User: The target is dynein light chain from Bryopsida.

Target sequence: MLDPSPSLLSRRAKLKEPSKAAEEQTLIGETDMPHLMQSHALRVASEALDSHNVTDCKEIACYIKKQFDKTYGAGWQCVTGVGFGSYITHSSGSFIHFCIGRLAVMLFKAAT

Starting nanobody sequence: EVQLVESGGGLVQAGGSLRLSCVASGINASLEFVAWYRQPPGNERDWVATIYDEETVYADSVKGRFTVSRDNAKNTLYLQMNSLEPEDTATYYCWDVLKDIWGQGTLVTVSS

Structure prediction before any mutation:
């Protein structure tokens, strides 16, 4: 047995096959978040990818949403996936769309 | 290496005021993103407020009565608590969101 542990899967498993997975690449798209909040969103998403099976997009979105609820109060929503269109209304300063590899993350606080 | 120390807790009658302090110390200590939490006796921790960049968000239960301010020169965050109620009795903690560091807490007791 060459390797008793799937280290590549535990680190980057969610972006598909380890041997053909893209290098981790973070691309921030549209956002109106303050700069430090953007950094926090990226950190939380990275934590989700390190501690969850990345094929479980719903579990990743749940983790991110819950961390933001904990930090900034309830009402956060998170969507993750490979490709989706969206049009949403959000509170000022509370929207970010970014990618880590092929995984897209949209995180926002709904308008009231 | 970085430490947070809360202070300013004590016994106060309902309707009174207290100001809590959270002092950050250590190498590269800063209060970039900080949340206040409180833990009532025998209960779970409740979110109180978060300050990030130049904005502050508050839990509904304290909005209008509590105010967060920051003194960067002293590496100190303040929680001004007015119109205190017995339900505000709790140990109050500050939490450095980015470093994931908690203070040891300061006890506030509000008597009727």
């Amino acid at each position: 047995m060459l390797d008793p542990s799937p280290s590549l899967l535990s680190r980057r498993a969610k972006l598909k096959e380890p041997s053909k997975a893209a290098e981790e690449q973070t691309l921030i798209g549209e956002t109106d978040m303050p700069h430090l909040m953007q950094s926090h969103a990226l950190r939380v998403a990275s934590e989700a990818l390190d501690s969850h099976n990345v094929t479980d997009c719903k579990e990743i979105a749940c983790y991110i949403k819950k961390q933001f609820d904990k930090t900034y109060g309830a009402g956060w929503q998170c969507v993750t996936g490979v490709g989706f269109g969206s049009y949403i209304t959000h509170s000022s300063g509370s929207f970010i769309h970014f990618c880590i590899g092929r995984l897209a993350v949209m995180l926002f606080k709904a308008a009231t | 290496e970085v430490q947070l120390v809360e202070s300013g807790g004590g016994l106060v009658q309902a309707g009174g005021s207290l100001r809590l302090s959270c002092v950050a110390s250590g190498i590269n200590a800063s209060l970039e993103f900080v949340a206040w939490y409180r833990q009532p006796p025998g209960n779970e921790r409740d979110w109180v407020a978060t300050i990030y960049d130049e904005e502050t968000v508050y839990a509904d239960s304290v909005k209008g009565r509590f105010t967060v301010s920051r003194d960067n020169a002293k590496n100190t965050l303040y929680l001004q608590m007015n119109s205190l109620e017995p339900e505000d009795t709790a140990t109050y903690y500050c939490w450095d969101v980015l470093k994931d560091i908690w203070g040891q807490g300061t006890l506030v007791t509000v008597s009727s």

Expert: Every structure and outcome here reflects how a prediction model sees the interface, and none comes from a laboratory measurement.

User: The first round makes Y52F and V97Y in the binder. What happens?

Expert: Y52, in CDR2, rests against target P34, M37 and Y72, while V97, in CDR3, meets target H40 and T71. The variant scores below the starting design and has no reliable predicted pose. The lost hydroxyl at 52 or the extra bulk at 97 could be responsible.

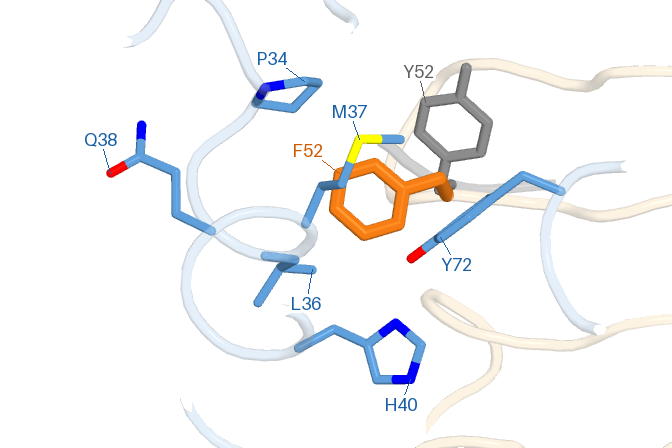
Y52F near target P34, M37 and Y72, with the old side chain gray, the new one orange and target residues blue. Dashes in these pictures mark polar contacts in a single prediction; the description keeps to bonds found in a majority of the models.

User: What about F33W with L98F?

Expert: F33, in CDR1, touches target L36, and L98, in CDR3, touches target H40. This pair scores below the start. The binder cannot be placed with confidence, perhaps because enlarging both side chains crowds that target helix.

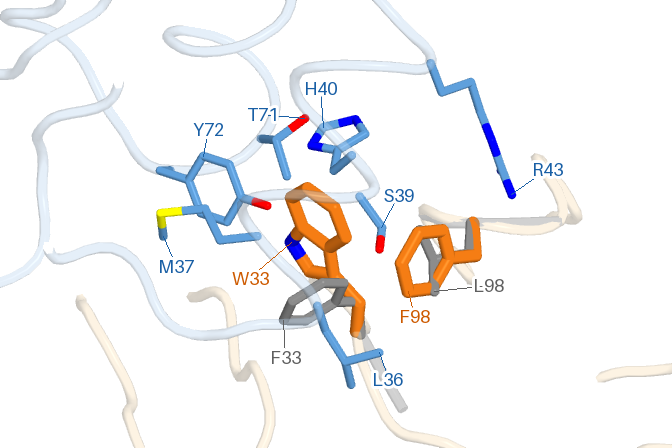
F33W and L98F with target L36, H40 and R43.

User: How do Y52P and W95I fare?

Expert: Y52 covers target P34, M37 and Y72, and W95, in CDR3, lies against target K70. The result scores below the start, with no trustworthy pose. Two broad aromatic surfaces disappear at once, and proline may also strain CDR2.

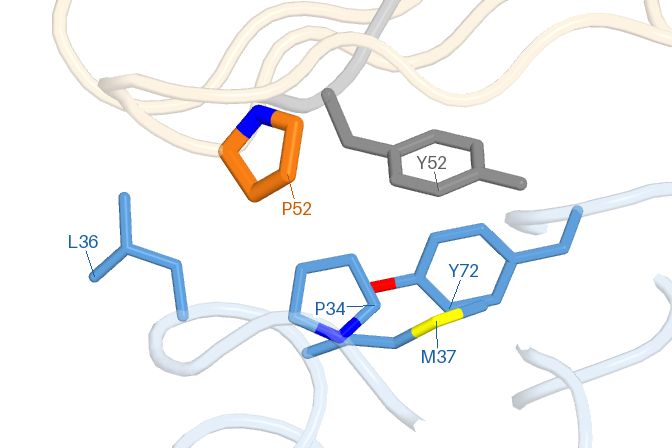
Y52P beside target P34, M37 and Y72.

User: And T50N with Y52S?

Expert: T50, in CDR2, hydrogen bonds to the backbone of target T71 and nestles against T71 and Y72, the latter also touched by binder Y52. Together the edits score below the start. The placement is uncertain, but two small polar side chains plausibly cover this largely nonpolar patch poorly.

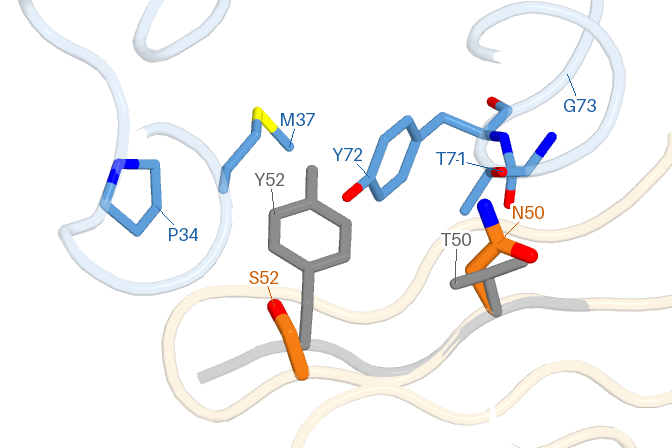
T50N and Y52S near target M37, T71 and Y72.

User: What do Y52E and V97T do?

Expert: They replace the ring on target P34, M37 and Y72 and the valine on target H40 and T71. The design scores below the start and lacks a dependable pose. Burying a charge and a new hydroxyl may cost more than these surfaces repay.

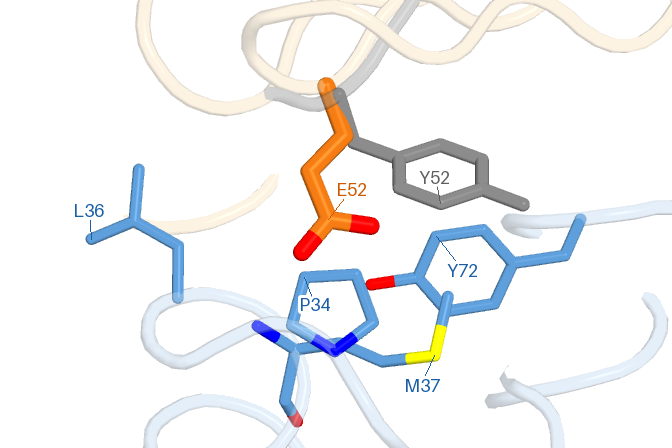
Y52E with target P34, M37 and Y72.

User: Next is F33D with D53I.

Expert: F33 contacts target L36, and D53, in CDR2, contacts target P34. This variant scores below the start. No clear arrangement emerges, though aspartate seems a poor partner for leucine, and isoleucine could disturb the CDR2 turn.

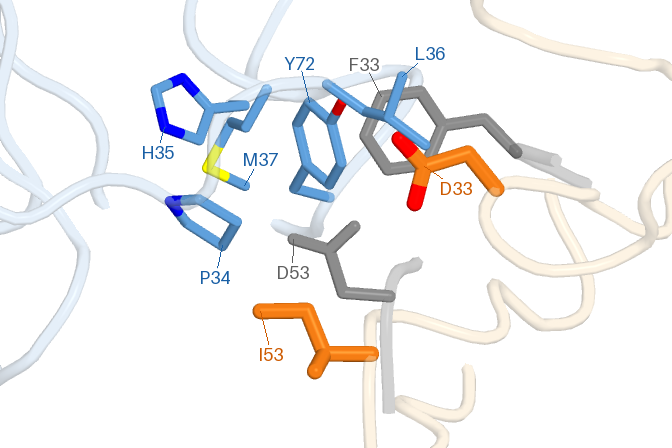
F33D and D53I near target P34, H35 and L36.

User: How about E32W and W95H?

Expert: E32, in CDR1, only grazes target L36, whereas W95 leans on target K70. The pair scores below the start, leaving the pose unresolved. Histidine offers less surface to the lysine's carbon chain, but the bulky new tryptophan could equally be the cause.

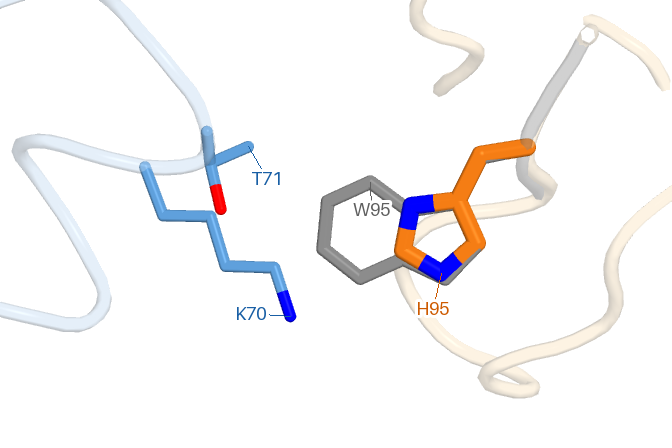
W95H beside target K70 and T71.

User: What comes of Y52L with K99R?

Expert: Y52 sits on target P34, M37 and Y72, while K99, in CDR3, has no lasting contact. The variant scores about level with the start, which remains the best design so far. L52 touches target L36 instead, R99 stays free, and binder D53 loses target P34. Leucine may preserve enough nonpolar contact to stand in for the ring.

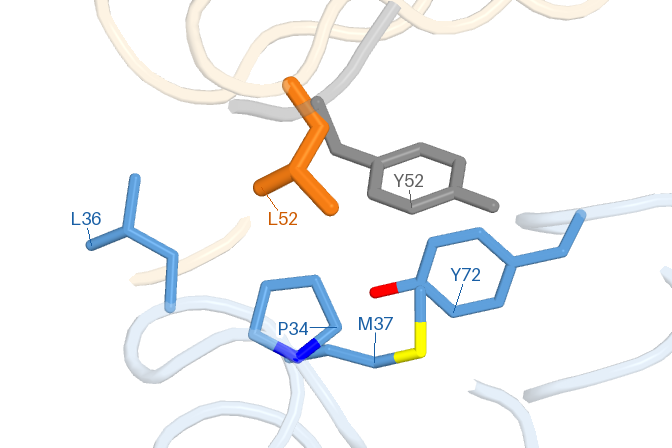
Y52L among target P34, L36, M37 and Y72.

User: And W95I with L98Q?

Expert: W95 meets target K70, and L98 meets target H40. The design scores roughly the same as the start, so neither edit is kept. Neither new residue holds a steady contact, and the binder shifts. Its Y52 leaves target M37 and Y72 for H40 and a hydrogen bond to R43, its E55 reaches target P34, and its F33 loses target L36. The gains may offset the losses.

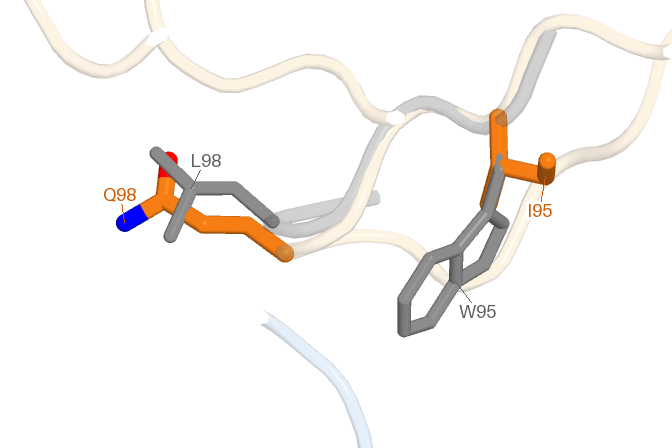
W95I and L98Q, with no target residue near enough to draw.

User: What happens with T50L and V97Y?

Expert: T50 bonds to the backbone of target T71, and V97 touches target H40 and T71. These edits score below the start, without a credible pose. Leucine's side chain cannot form that hydrogen bond, and tyrosine may be too large for the valine's space.

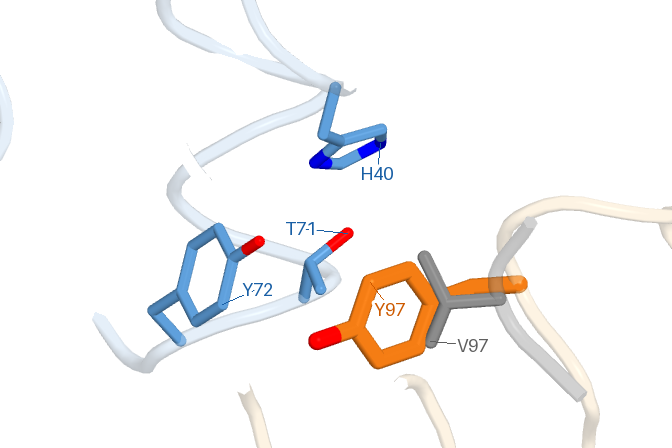
V97Y near target H40, T71 and Y72.

User: How does F33Y with D53V compare?

Expert: F33 lies against target L36 and D53 against target P34. The combination scores below the start. With the pose in doubt, contacts cannot show whether the added hydroxyl or the lost aspartate matters.

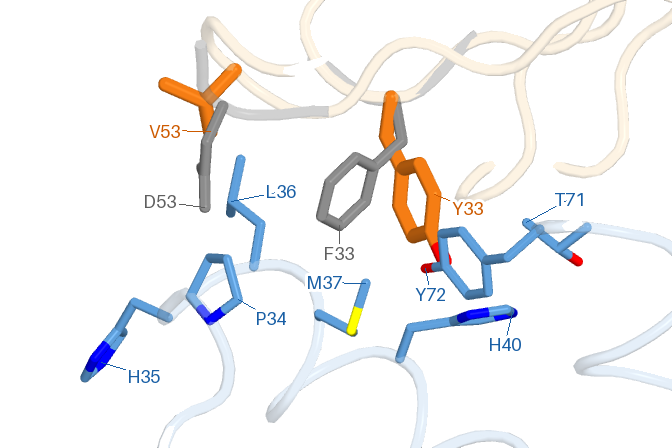
F33Y and D53V with target P34, L36 and Y72.

User: What about E32M and T50Y?

Expert: E32 brushes target L36, while T50 fits against target T71 and Y72 and bonds to the T71 backbone. This one scores below the start and cannot be positioned reliably. A tyrosine probably struggles to fit where threonine approaches the backbone so closely, though E32M may contribute.

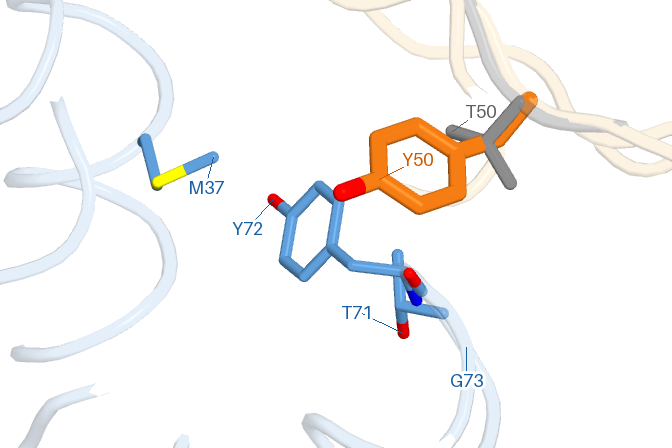
T50Y beside target T71, Y72 and G73.

User: Next is L98F with K99R.

Expert: L98 touches target H40, and K99 has no regular partner. The variant scores far above the start and becomes the best design so far, carrying both edits forward. F98 spreads over target L36, S39, H40 and R43, and its backbone hydrogen bonds to R43. R99 makes no steady contact, and binder F33 leaves target L36.

The phenyl ring is the likelier cause, since its flat face can cover neighboring turns of the helix, but neither edit is tested alone. The same L98F appears in round two, so its value seems to depend on the accompanying edit.

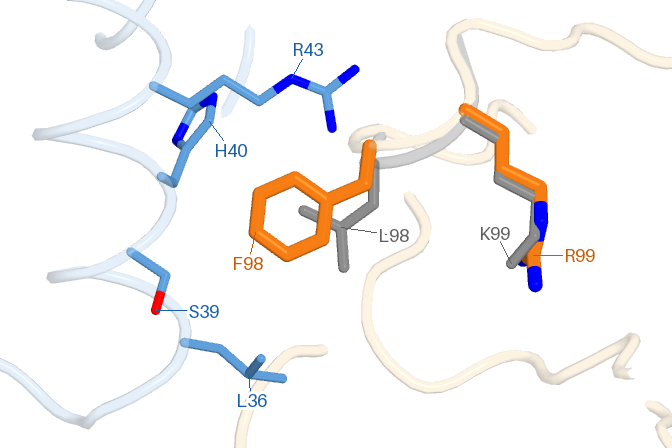
L98F and K99R with target L36, S39, H40 and R43.

User: From that design, what do S30N and Y52G do?

Expert: S30, in CDR1, has no stable contact, and Y52 still covers target P34, M37 and Y72. The pair scores below the best design so far. N30 stays free, G52 only skims target L36, and the binder moves. Its D53 loses hydrogen bonds to the target backbone at H35 and L36, while its E55 gains one at H35. Binder F33 trades target Y72 for L36, and binder T50 picks up Y72. These adjustments apparently fail to replace the missing ring.

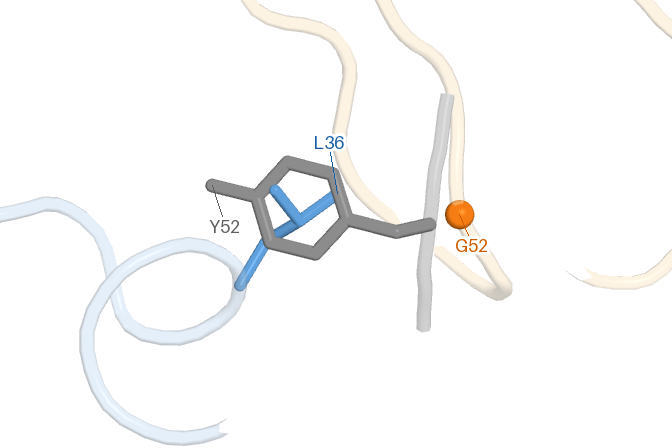
Y52G near target L36.

User: How do F33L and T56A fare?

Expert: In the best design so far, F33 contacts target H40, T71 and Y72, while T56, in CDR2, has no consistent contact. The new variant scores above it, and both edits are kept. L33 retains target H40 and T71, and A56 stays free. The pose shifts, bringing binder T50 onto target Y72 and moving binder Y52 from target P34, M37 and Y72 to H40. A smaller nonpolar residue at 33 may let CDR2 settle differently, although T56A could play a part.

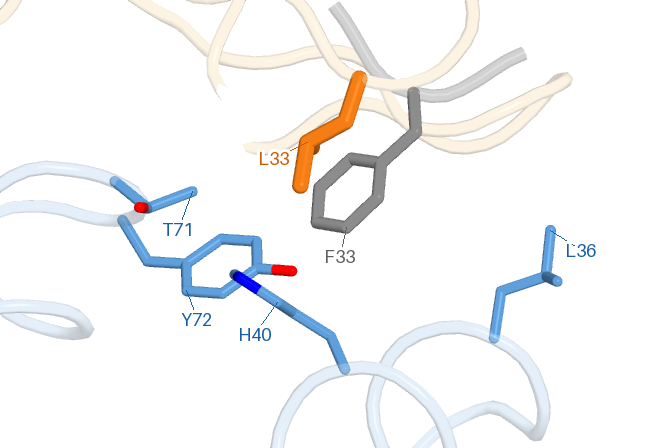
F33L among target L36, H40, T71 and Y72.

User: And Y52Q with F98V?

Expert: Y52 now rests on target L36 and H40, and F98 on target H40 and R43. The result scores far below the best design so far. Q52 merely grazes target L36, S39 and R43, and V98 hardly reaches R43. Binder L33 loses target T71 and binder D53 loses target L36, although binder E55 gains contact with L36 and bonds to the H35 and L36 backbone. Removing both rings around target H40 probably strips away central packing.

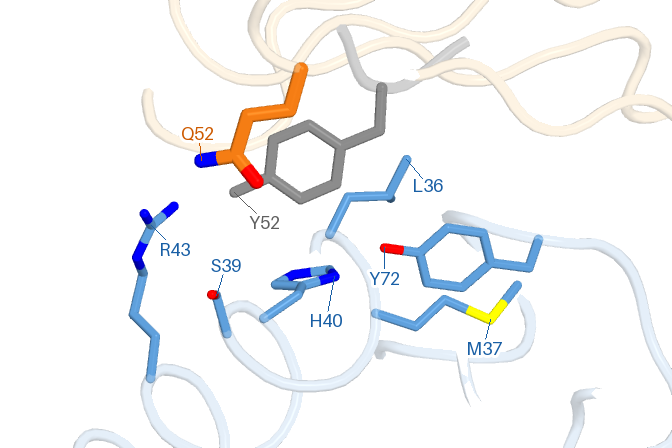
Y52Q with target L36, S39, H40 and R43.

User: What comes of Y52R and D100K?

Expert: Y52 lies on target L36 and H40, and D100, in CDR3, lightly touches target K70. This design scores below the best design so far. R52 hydrogen bonds to target S39, and K100 has no steady partner. Binder D53 loses target L36, while binder E55 meets target H35 and bonds to the H35 and L36 backbone. The polar contacts may not repay the lost ring, and a positive charge near target K70 could also hurt.

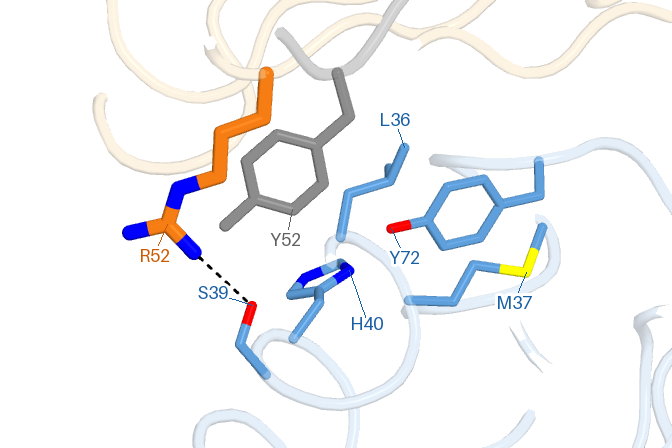
Y52R near target L36, S39 and H40.

User: What about T50K with Y52F?

Expert: T50 bonds to the target T71 backbone and touches T71 and Y72, while Y52 meets target L36 and H40. The pair scores far below the best design so far, and no convincing pose remains. A long, charged lysine probably fits badly in the threonine's place, but the loss of the hydroxyl at 52 cannot be ruled out.

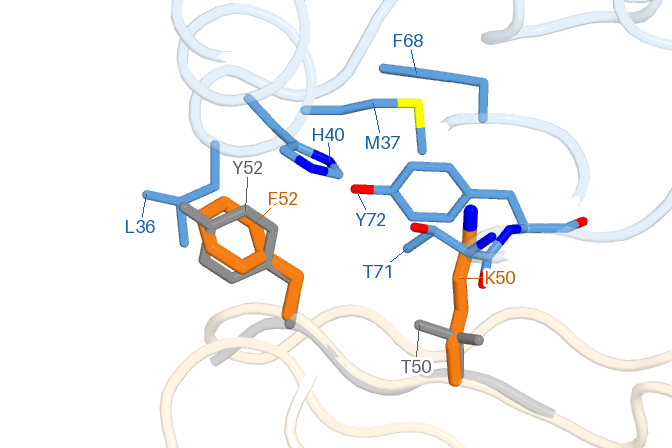
T50K and Y52F with target L36, H40, T71 and Y72.

User: Which design is best overall?

Expert: The design from round fifteen, carrying F33L, T56A, L98F and K99R. It scores far above the start, and its interface is predicted with confidence.

Final sequence: EVQLVESGGGLVQAGGSLRLSCVASGINASLELVAWYRQPPGNERDWVATIYDEEAVYADSVKGRFTVSRDNAKNTLYLQMNSLEPEDTATYYCWDVFRDIWGQGTLVTVSS

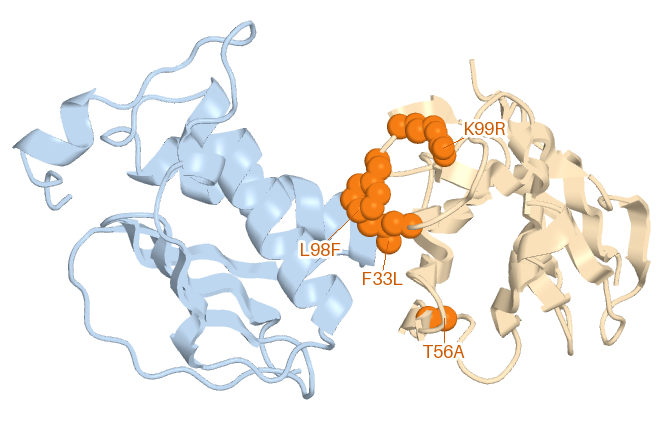
The whole final complex, with the target pale blue, the binder pale orange and side chains that differ from the start as orange spheres.

User: What does this target want from a binder?

Expert: The predictions favor covering two neighboring patches. On the target helix bearing L36, H40 and R43, they favor aromatic rings at binder positions 52 and 98, both touching H40, with binder D53 and E55 alongside on target L36 and P34. Leucine at 52 appears tolerated in the starting design, but every pair of edits placing glycine, proline, serine, glutamine or a charge there scores below its parent. So do both pairs with phenylalanine, so a ring alone is no guarantee.

On the target stretch from K70 to G73, they favor a small hydrogen-bonding T50 and compact nonpolar residues at binder positions 33 and 97. The binder's framework residues Y37 and W47, never edited, bond to the target backbone here. Binder W95 covers target K70, though one variant loses it and stays level. Binder A56 and R99 make no steady contact, so their value is unclear.

The predictions argue against enlarging position 50, putting tyrosine at 97, making 33 larger or charged, and removing both rings around target H40. Because every round pairs two edits, these preferences for single positions remain inferences.